# Shaping a nanobody against a BON domain

A single lysine stands out on an otherwise acidic and greasy patch of this BON domain-containing protein from a Caldilineaceae bacterium. It sits on a strand beside a helix, and our nanobody reaches across both.

The target: MRIPFLTKRFNDNALDQCVMVSLESDGLIDVTRLAIKSDNGVITIAGRTRNVFEKKRVGNVAQQGLDAAGLRFQQIVDRIVIE

The starting nanobody: EVQLVESGGGLVQPGGSLRLSCAASGRTDRIARMAWFRQAPGQEREFVAGIRVRSGKTLYADSVRGRFTNSRDNSKNTLYLQMNSLRAEDTAVYYCAASGWYTRSGYPNYEQYDYWGQGTLVTVSS

Structure prediction before any mutation:
């Protein structure tokens, strides 16, 4: 009987860290009200932003940071609520 | 799923010490943060101490800073709360909580925690 082998296709911890560092480095995003969860390459960003422009900026900065790091991911899911 | 079981509560005199434990089981590979909350009768549940699992960084409520120490044994998926210099106002049911959300937040919100234990009672009385 062959023993099943779990192979991770995505480095979820690296995805979380890269996204958070990218958002912090941007300078126009308040990361203290944001939360990130990555599960098998699906990156969910939740929390609150001040307006629709900051919400869109979060998504763009996260995407750009992941691309610059060369990290593989499936998608970014935006669950941010505008305050 | 994740299960959390608290232990170590009891009756202690003011100025005394107690160590709480919270054993995590199940899908513990998905836990990003753990925390202690407490609730006194007639009060809202309040944050006591938290820890980020990956970095080990801790956060404390002002009311317990310097008296309580939060720590975690990663090999056992167990969170500890060492409570020293206990006061009557520390009397409460203490809850362990866990979240899969990674944050930089310095403001703990119990709504961000997905999993909760059943609680352990701490009574500080003469």
């Amino acid at each position: 009987m062959r023993i099943p082998f779990l192979t991770k296709r995505f480095n979820d911890n690296a995805l979380d860290q890269c996204v958070m560092v990218s958002l912090e480095s941007d300078g126009l995003i308040d990361v203290t009200r944001l939360a990130i969860k990555s599960d098998n390459g699906v990156i969910t960003i939740a929390g609150r932003t001040r307006n629709v422009f900051e919400k869109k900026r979060v998504g763009n900065v996260a995407q750009q940071g992941l691309d610059a790091a060369g990290l593989r991911f499936q998608q970014i899911v935006d669950r941010i609520v505008i305050e | 799923e994740v299960q959390l079981v608290e232990s170590g509560g009891g009756l202690v005199q003011p100025g005394g010490s107690l160590r709480l434990s919270c054993a995590a089981s199940g899908r513990t590979d998905r836990i990003a943060r753990m925390a202690w909350f407490r609730q006194a009768p007639g009060q809202e549940r309040e944050f006591v101490a938290g820890i980020r699992v990956r970095s080990g960084k801790t956060l404390y409520a002002d009311s317990v800073r310097g008296r309580f120490t939060n720590s975690r044994d990663n090999s056992k998926n167990t969170l500890y709360l060492q409570m020293n210099s206990l006061r009557a106002e520390d009397t409460a049911v203490y809850y362990c909580a866990a979240s899969g959300w990674y944050t930089r937040s310095g403001y703990p919100n119990y709504e961000q925690y997905d999993y909760w234990g059943q609680g352990t009672l701490v009574t500080v009385s003469s």

Every structure and outcome here is computed, with no assay behind it. Residues are numbered straight along each chain, without an antibody scheme.

The lysine is the target's K37. The binder's CDR3 loop lies beside it, with W101 on the strands and Y102 and R104 against the helix, while R30 in CDR1 and R54 in CDR2 meet target aspartates. Each variant is made from the best design so far, the working design, and compared with it.

1. How should R30Y, G100L and W101F together rank against the starting design? Far below it in predicted binding. The binder's R30 had salt bridges to target D12 and D39, G100 grazed I36 and K37, and W101 covered A35, I36, K37, T44 and A46. The variant has no reliable pose. Lost charge, crowding or a smaller ring could each be responsible.

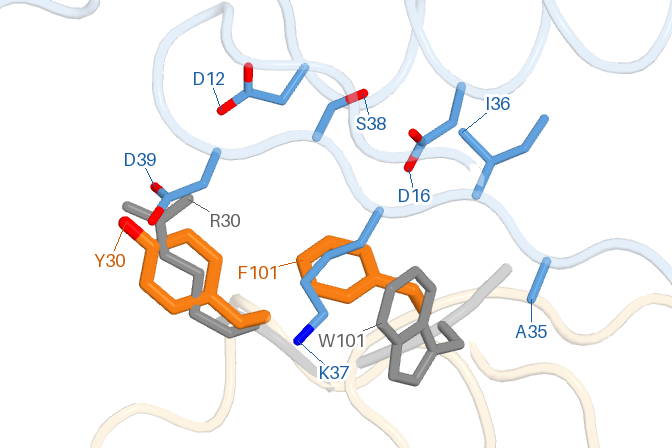
W101F and R30Y, laid onto the earlier pose near target D12, K37 and D39, with old side chains gray, new ones orange and target residues blue. Only one of the repeated predictions is pictured each time, with dashes for its possible hydrogen bonds; the text counts only contacts that most of the models share.

2. What do G100Q, Y102A and R104K do to binding? They are predicted to weaken it. In CDR3, Q100 now rests on target K37, A102 keeps the backbone hydrogen bond to I36, and K104 keeps the salt bridge to E24. But position 102 leaves D16 and M20, and 104 leaves M20 too. Uncovering that greasy methionine is a plausible cost.

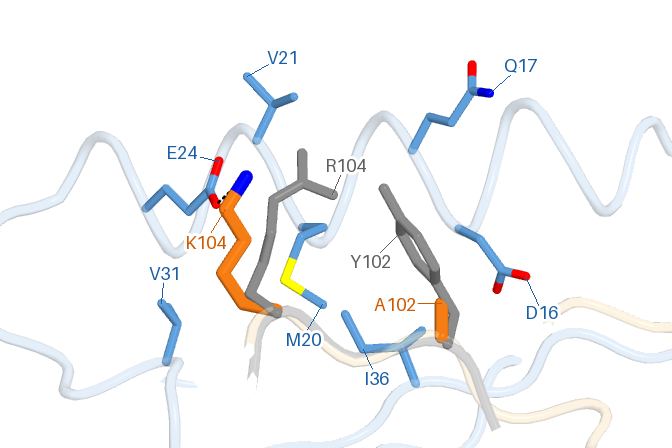
Y102A and R104K beside target D16, M20 and E24.

3. Say I'm thinking of ordering D114R: does it bind better or worse? Worse, the model says. The binder's D114, late in CDR3, only brushed target K37, and the arginine version cannot be placed with confidence. Putting a positive charge near a lysine probably causes repulsion.

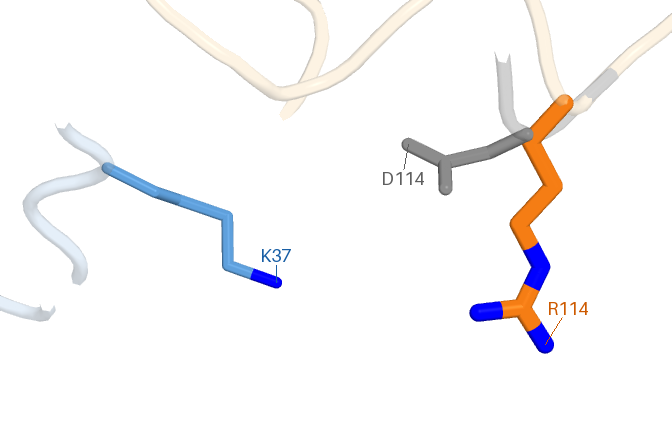
D114R near target K37.

4. Would D114E hurt the binder's grip? No, it is expected to improve it. Glutamate has the same charge and an extra methylene, apparently enough reach to turn a glancing contact into a salt bridge with target K37. In CDR1, R27 also gains a salt bridge to target D39, and R30 settles against that residue. E114 joins the working design.

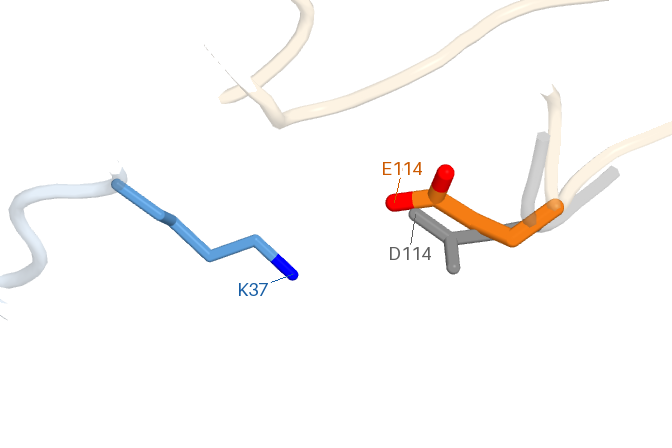
D114E near target K37.

5. Where does Y107G rank against the working design? Below it in modelled binding. Neither residue holds a steady target contact at this CDR3 position. Elsewhere, the binder's S105 settles against target T32, while R54 trades its salt bridge to D16 for a hydrogen bond to Q17. The cost seems indirect, perhaps through a change in loop shape.

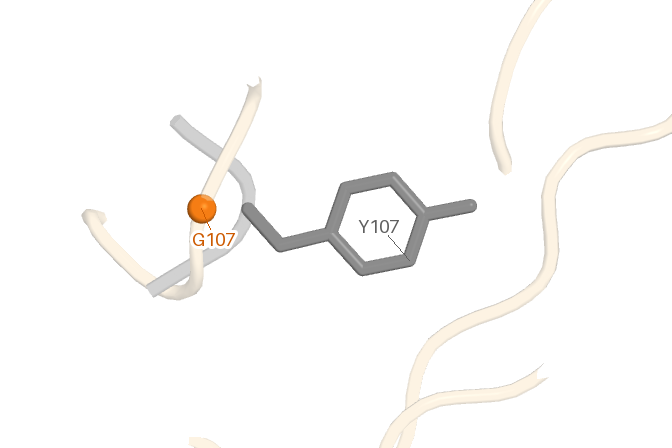
Y107G, with no target residue close enough to draw.

6. What happens to binding with A32N, P108T and E111S? It is predicted to strengthen. N32 in CDR1 newly skims target D16, while CDR3 positions 108 and 111 remain without steady contacts. The binder's R30 gives up its salt bridges to D12 and D39 and hydrogen-bonds to the backbone of S38. The contacts don't clearly explain the gain, and all three swaps are kept without any being singled out.

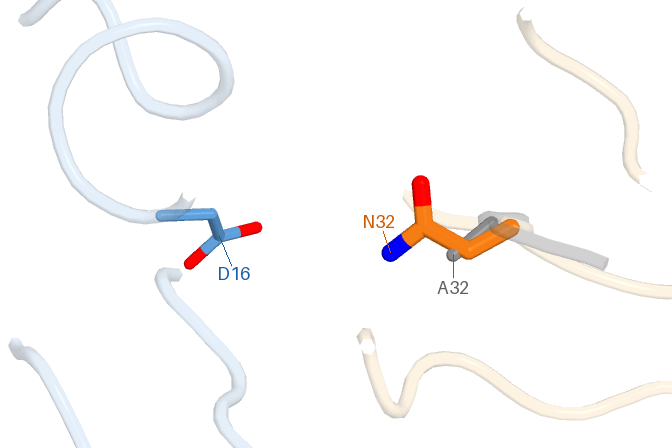
A32N beside target D16.

7. If I order G100D, T103K and Y107F together, should I expect better or worse binding? Neither; the prediction is about the same. In CDR3, D100 forms a salt bridge with target K37 while E114 loses its own, so the lysine may simply have changed partners. K103 rests on A35 as threonine did, and F107 has no steady contact. The binder's R30 regains D39 and Y102 leans on I36, but the working design stays.

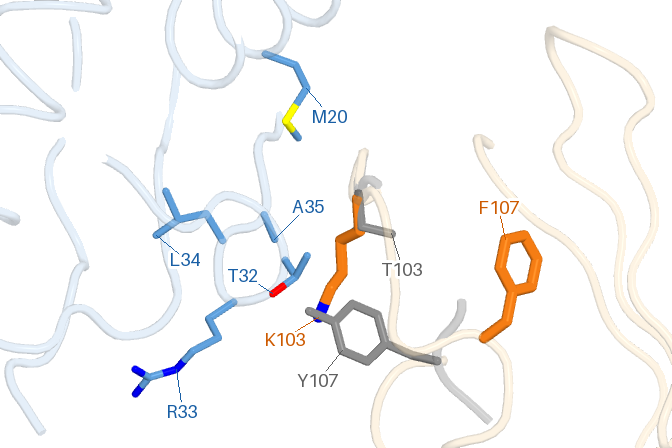
T103K and Y107F near target T32, L34 and A35.

8. Would S99T, Y110P and S111E loosen the grip? No, computed binding holds about steady. None of these CDR3 positions makes a lasting target contact before or after, which may be why even a proline is tolerated. The swaps are not kept.

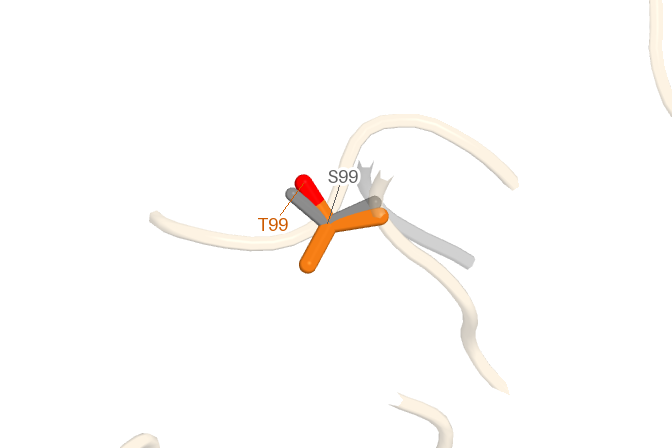
S99T, with no target residue in drawing range.

9. How does E114G compare with the working design? It ranks far below in predicted binding. Glycine removes the side chain that paired with target K37 and makes no steady contact itself. Alongside the aspartate and arginine versions, this suggests the position needs both negative charge and reach, though glycine may also loosen the loop.

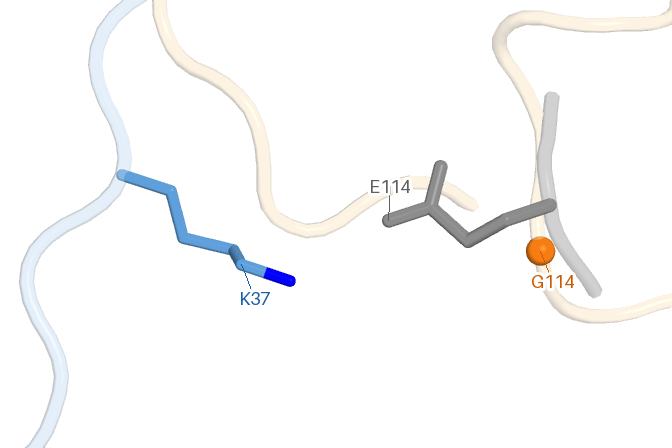
E114G near target K37.

10. What does Y107G do to binding in the current working design? It strengthens it, according to the model. Position 107 again has no steady contact either way, so contacts offer no explanation. Since variant 5, the binder has acquired N32, T108 and S111, and losing the neighboring proline may have changed what the loop prefers. G107 is carried forward, a reminder that a swap's effect depends on its background.

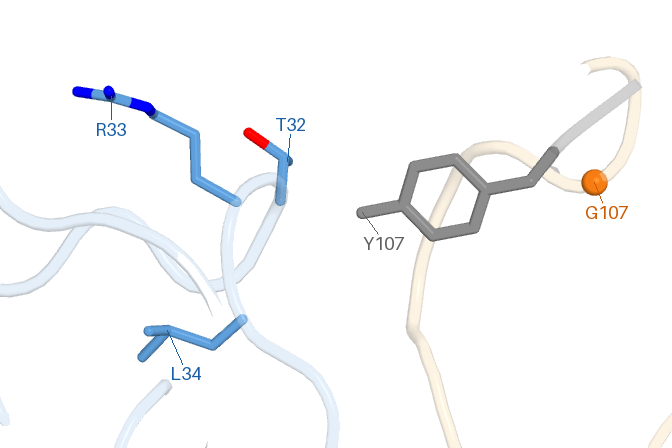
Y107G near target T32, R33 and L34.

11. Would an order of R30L, N32D and G100D get me a better or worse binder? A far worse one by prediction, and no dependable pose emerges. The binder's R30 had been touching target D12, hydrogen-bonding to N13 and the S38 backbone, and pairing with D16. Leucine cannot supply those polar bonds, and D32 would put an acid beside D16. D100, next to K37, was tolerated in variant 7, which casts suspicion on the CDR1 swaps.

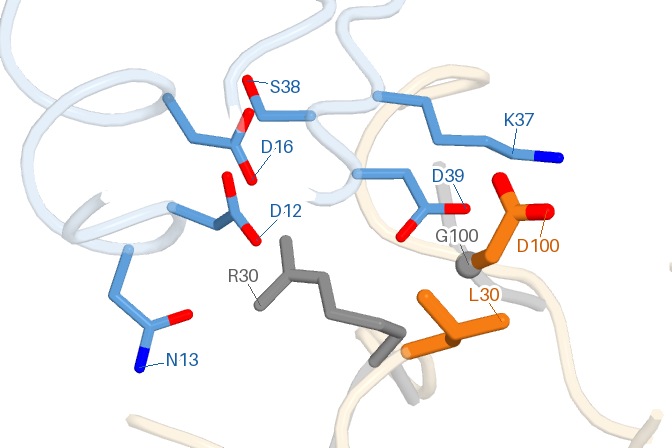
R30L and G100D, laid onto the earlier pose near target D12, D16 and K37.

12. Do G100Y, Y102I and R104Y harm the grip? Yes, modelled binding weakens sharply. Y100 only grazes target D16, I36 and K37, and I102 retains the old tyrosine's contacts. Y104 still lies on M20, E24 and V31, but its salt bridge to E24 becomes a hydrogen bond. The binder's E114 also loses K37, and R30 leaves N13 and S38 for D39. With packing largely preserved, the lost charge pairs are likely culprits.

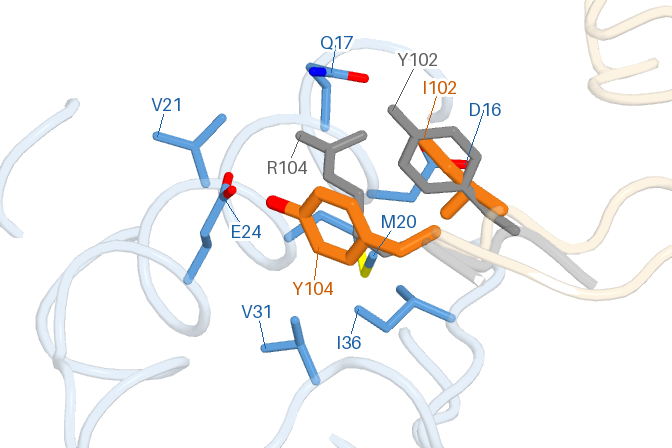
Y102I and R104Y beside target M20, E24 and I36.

13. How should we rank R52L, T58I and Q112D against the working design? Above it in computed binding. Positions 52 and 58 in CDR2 and 112 in CDR3 have no steady target contact before or after. The binder's R27 even loses its salt bridge to D39, and R104 slips off V31, so the contacts leave the gain unexplained. All three swaps go forward.

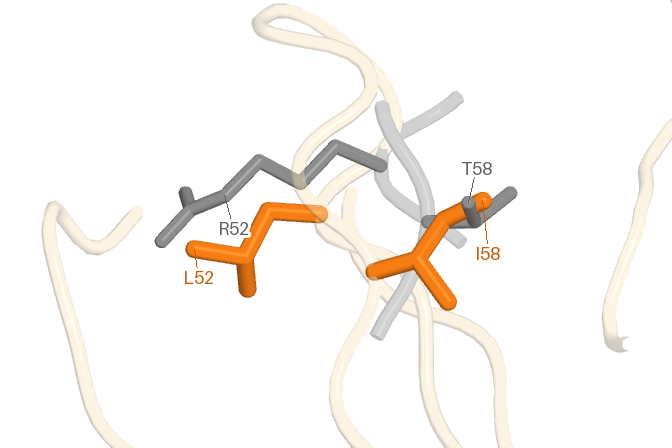
R52L and T58I, with no target residue near enough to show.

14. What is the effect of D29E, R54H and Y102W on binding? A large predicted loss. E29 in CDR1 skims target N13, just as aspartate did. R54 had packed against N13, hydrogen-bonded to its backbone and paired with D16, whereas the shorter, mostly neutral histidine holds nothing steadily. W102 keeps D16 and the I36 backbone bond but moves from M20 to Q17. Either of the last two changes could weaken the hold on the helix.

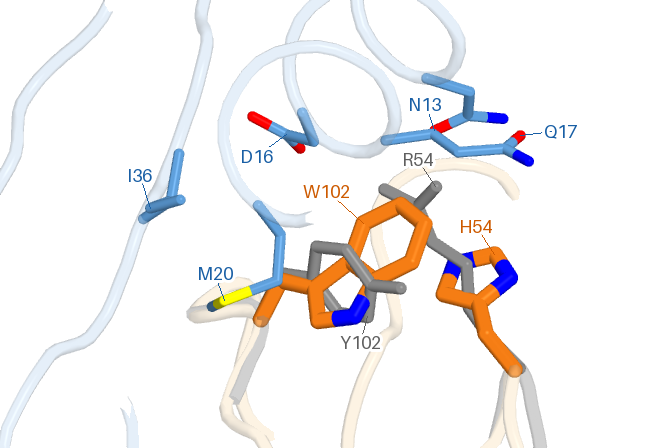
Y102W and R54H beside target N13, D16, Q17 and M20.

15. I'm weighing an order of N32Y: is binding better or worse? Worse, by the model's estimate. Where asparagine only brushed target D16, this CDR1 tyrosine packs against it and hydrogen-bonds to both D16 and N13. The binder's R104 also regains V31. However, R54 loses its salt bridge to D16 and turns to Q17, so the new contacts may displace a more valuable one.

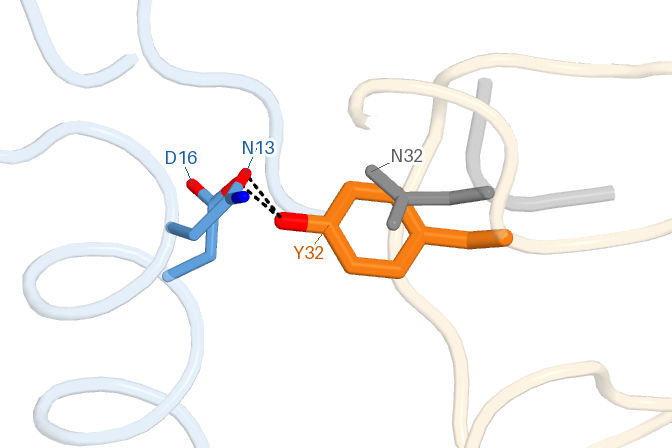
N32Y beside target N13 and D16.

16. Would R27Y, R30N and R104E cost the binder its grip? Yes, predicted binding falls steeply, and the pose becomes uncertain. The binder's R27 had no steady contact, R30 bonded to the target's S38 backbone, and R104 lay on M20 and paired with E24. Stripping three arginines probably suits this acidic surface poorly, especially if E104 must face E24.

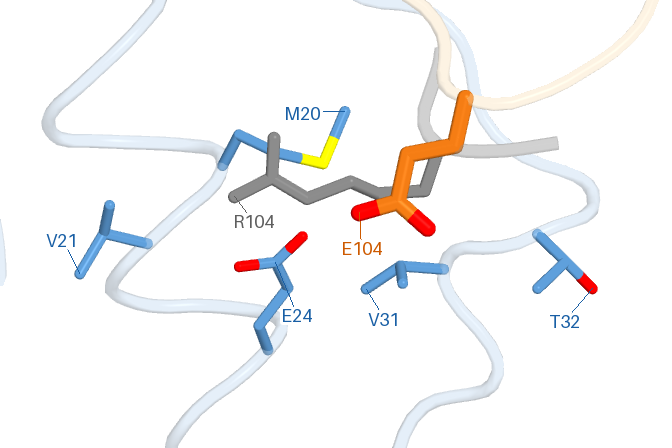
R104E near target M20, E24 and V31.

The best design overall is variant 13, carrying A32N, R52L, T58I, Y107G, P108T, E111S, Q112D and D114E. It has a confidently modelled interface and is predicted to bind far better than the start.

Its sequence: EVQLVESGGGLVQPGGSLRLSCAASGRTDRINRMAWFRQAPGQEREFVAGILVRSGKILYADSVRGRFTNSRDNSKNTLYLQMNSLRAEDTAVYYCAASGWYTRSGGTNYSDYEYWGQGTLVTVSS

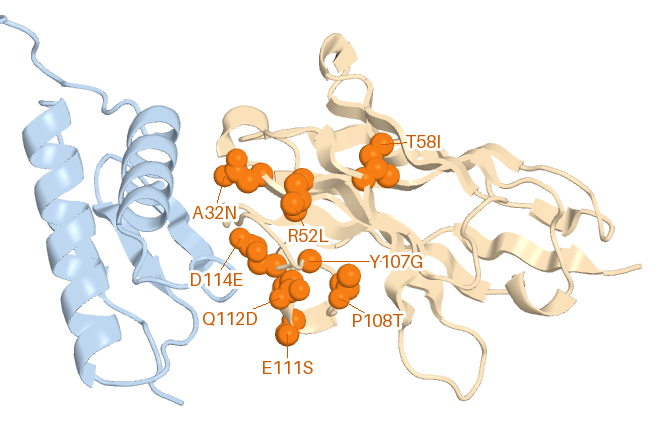
The final complex, target pale blue and binder pale orange, with side chains that differ from the start as orange spheres.

So what does this target want? The predictions favor a CDR3 that spans strands and helix. The binder's W101 lays a broad ring over target A35, I36, K37, T44 and A46, with T103 also on A35. Y102 covers D16 and M20 while bonding backbone to backbone with I36, and S105 bonds to the T32 backbone.

Around that core, they favor long, charged side chains on the binder: glutamate at 114 for K37, arginine at 104 for E24, arginine at 54 for D16 and N13, and arginine at 30 for the S38 backbone. Only the preference at 114 was isolated by single swaps; the others are inferred from combined ones.

The predictions argue against arginine or glycine at 114, tyrosine at 32, and combinations that uncover M20 or remove the arginines facing the target. They also suggest testing positions without steady contacts, such as 107, again whenever the rest of the design changes.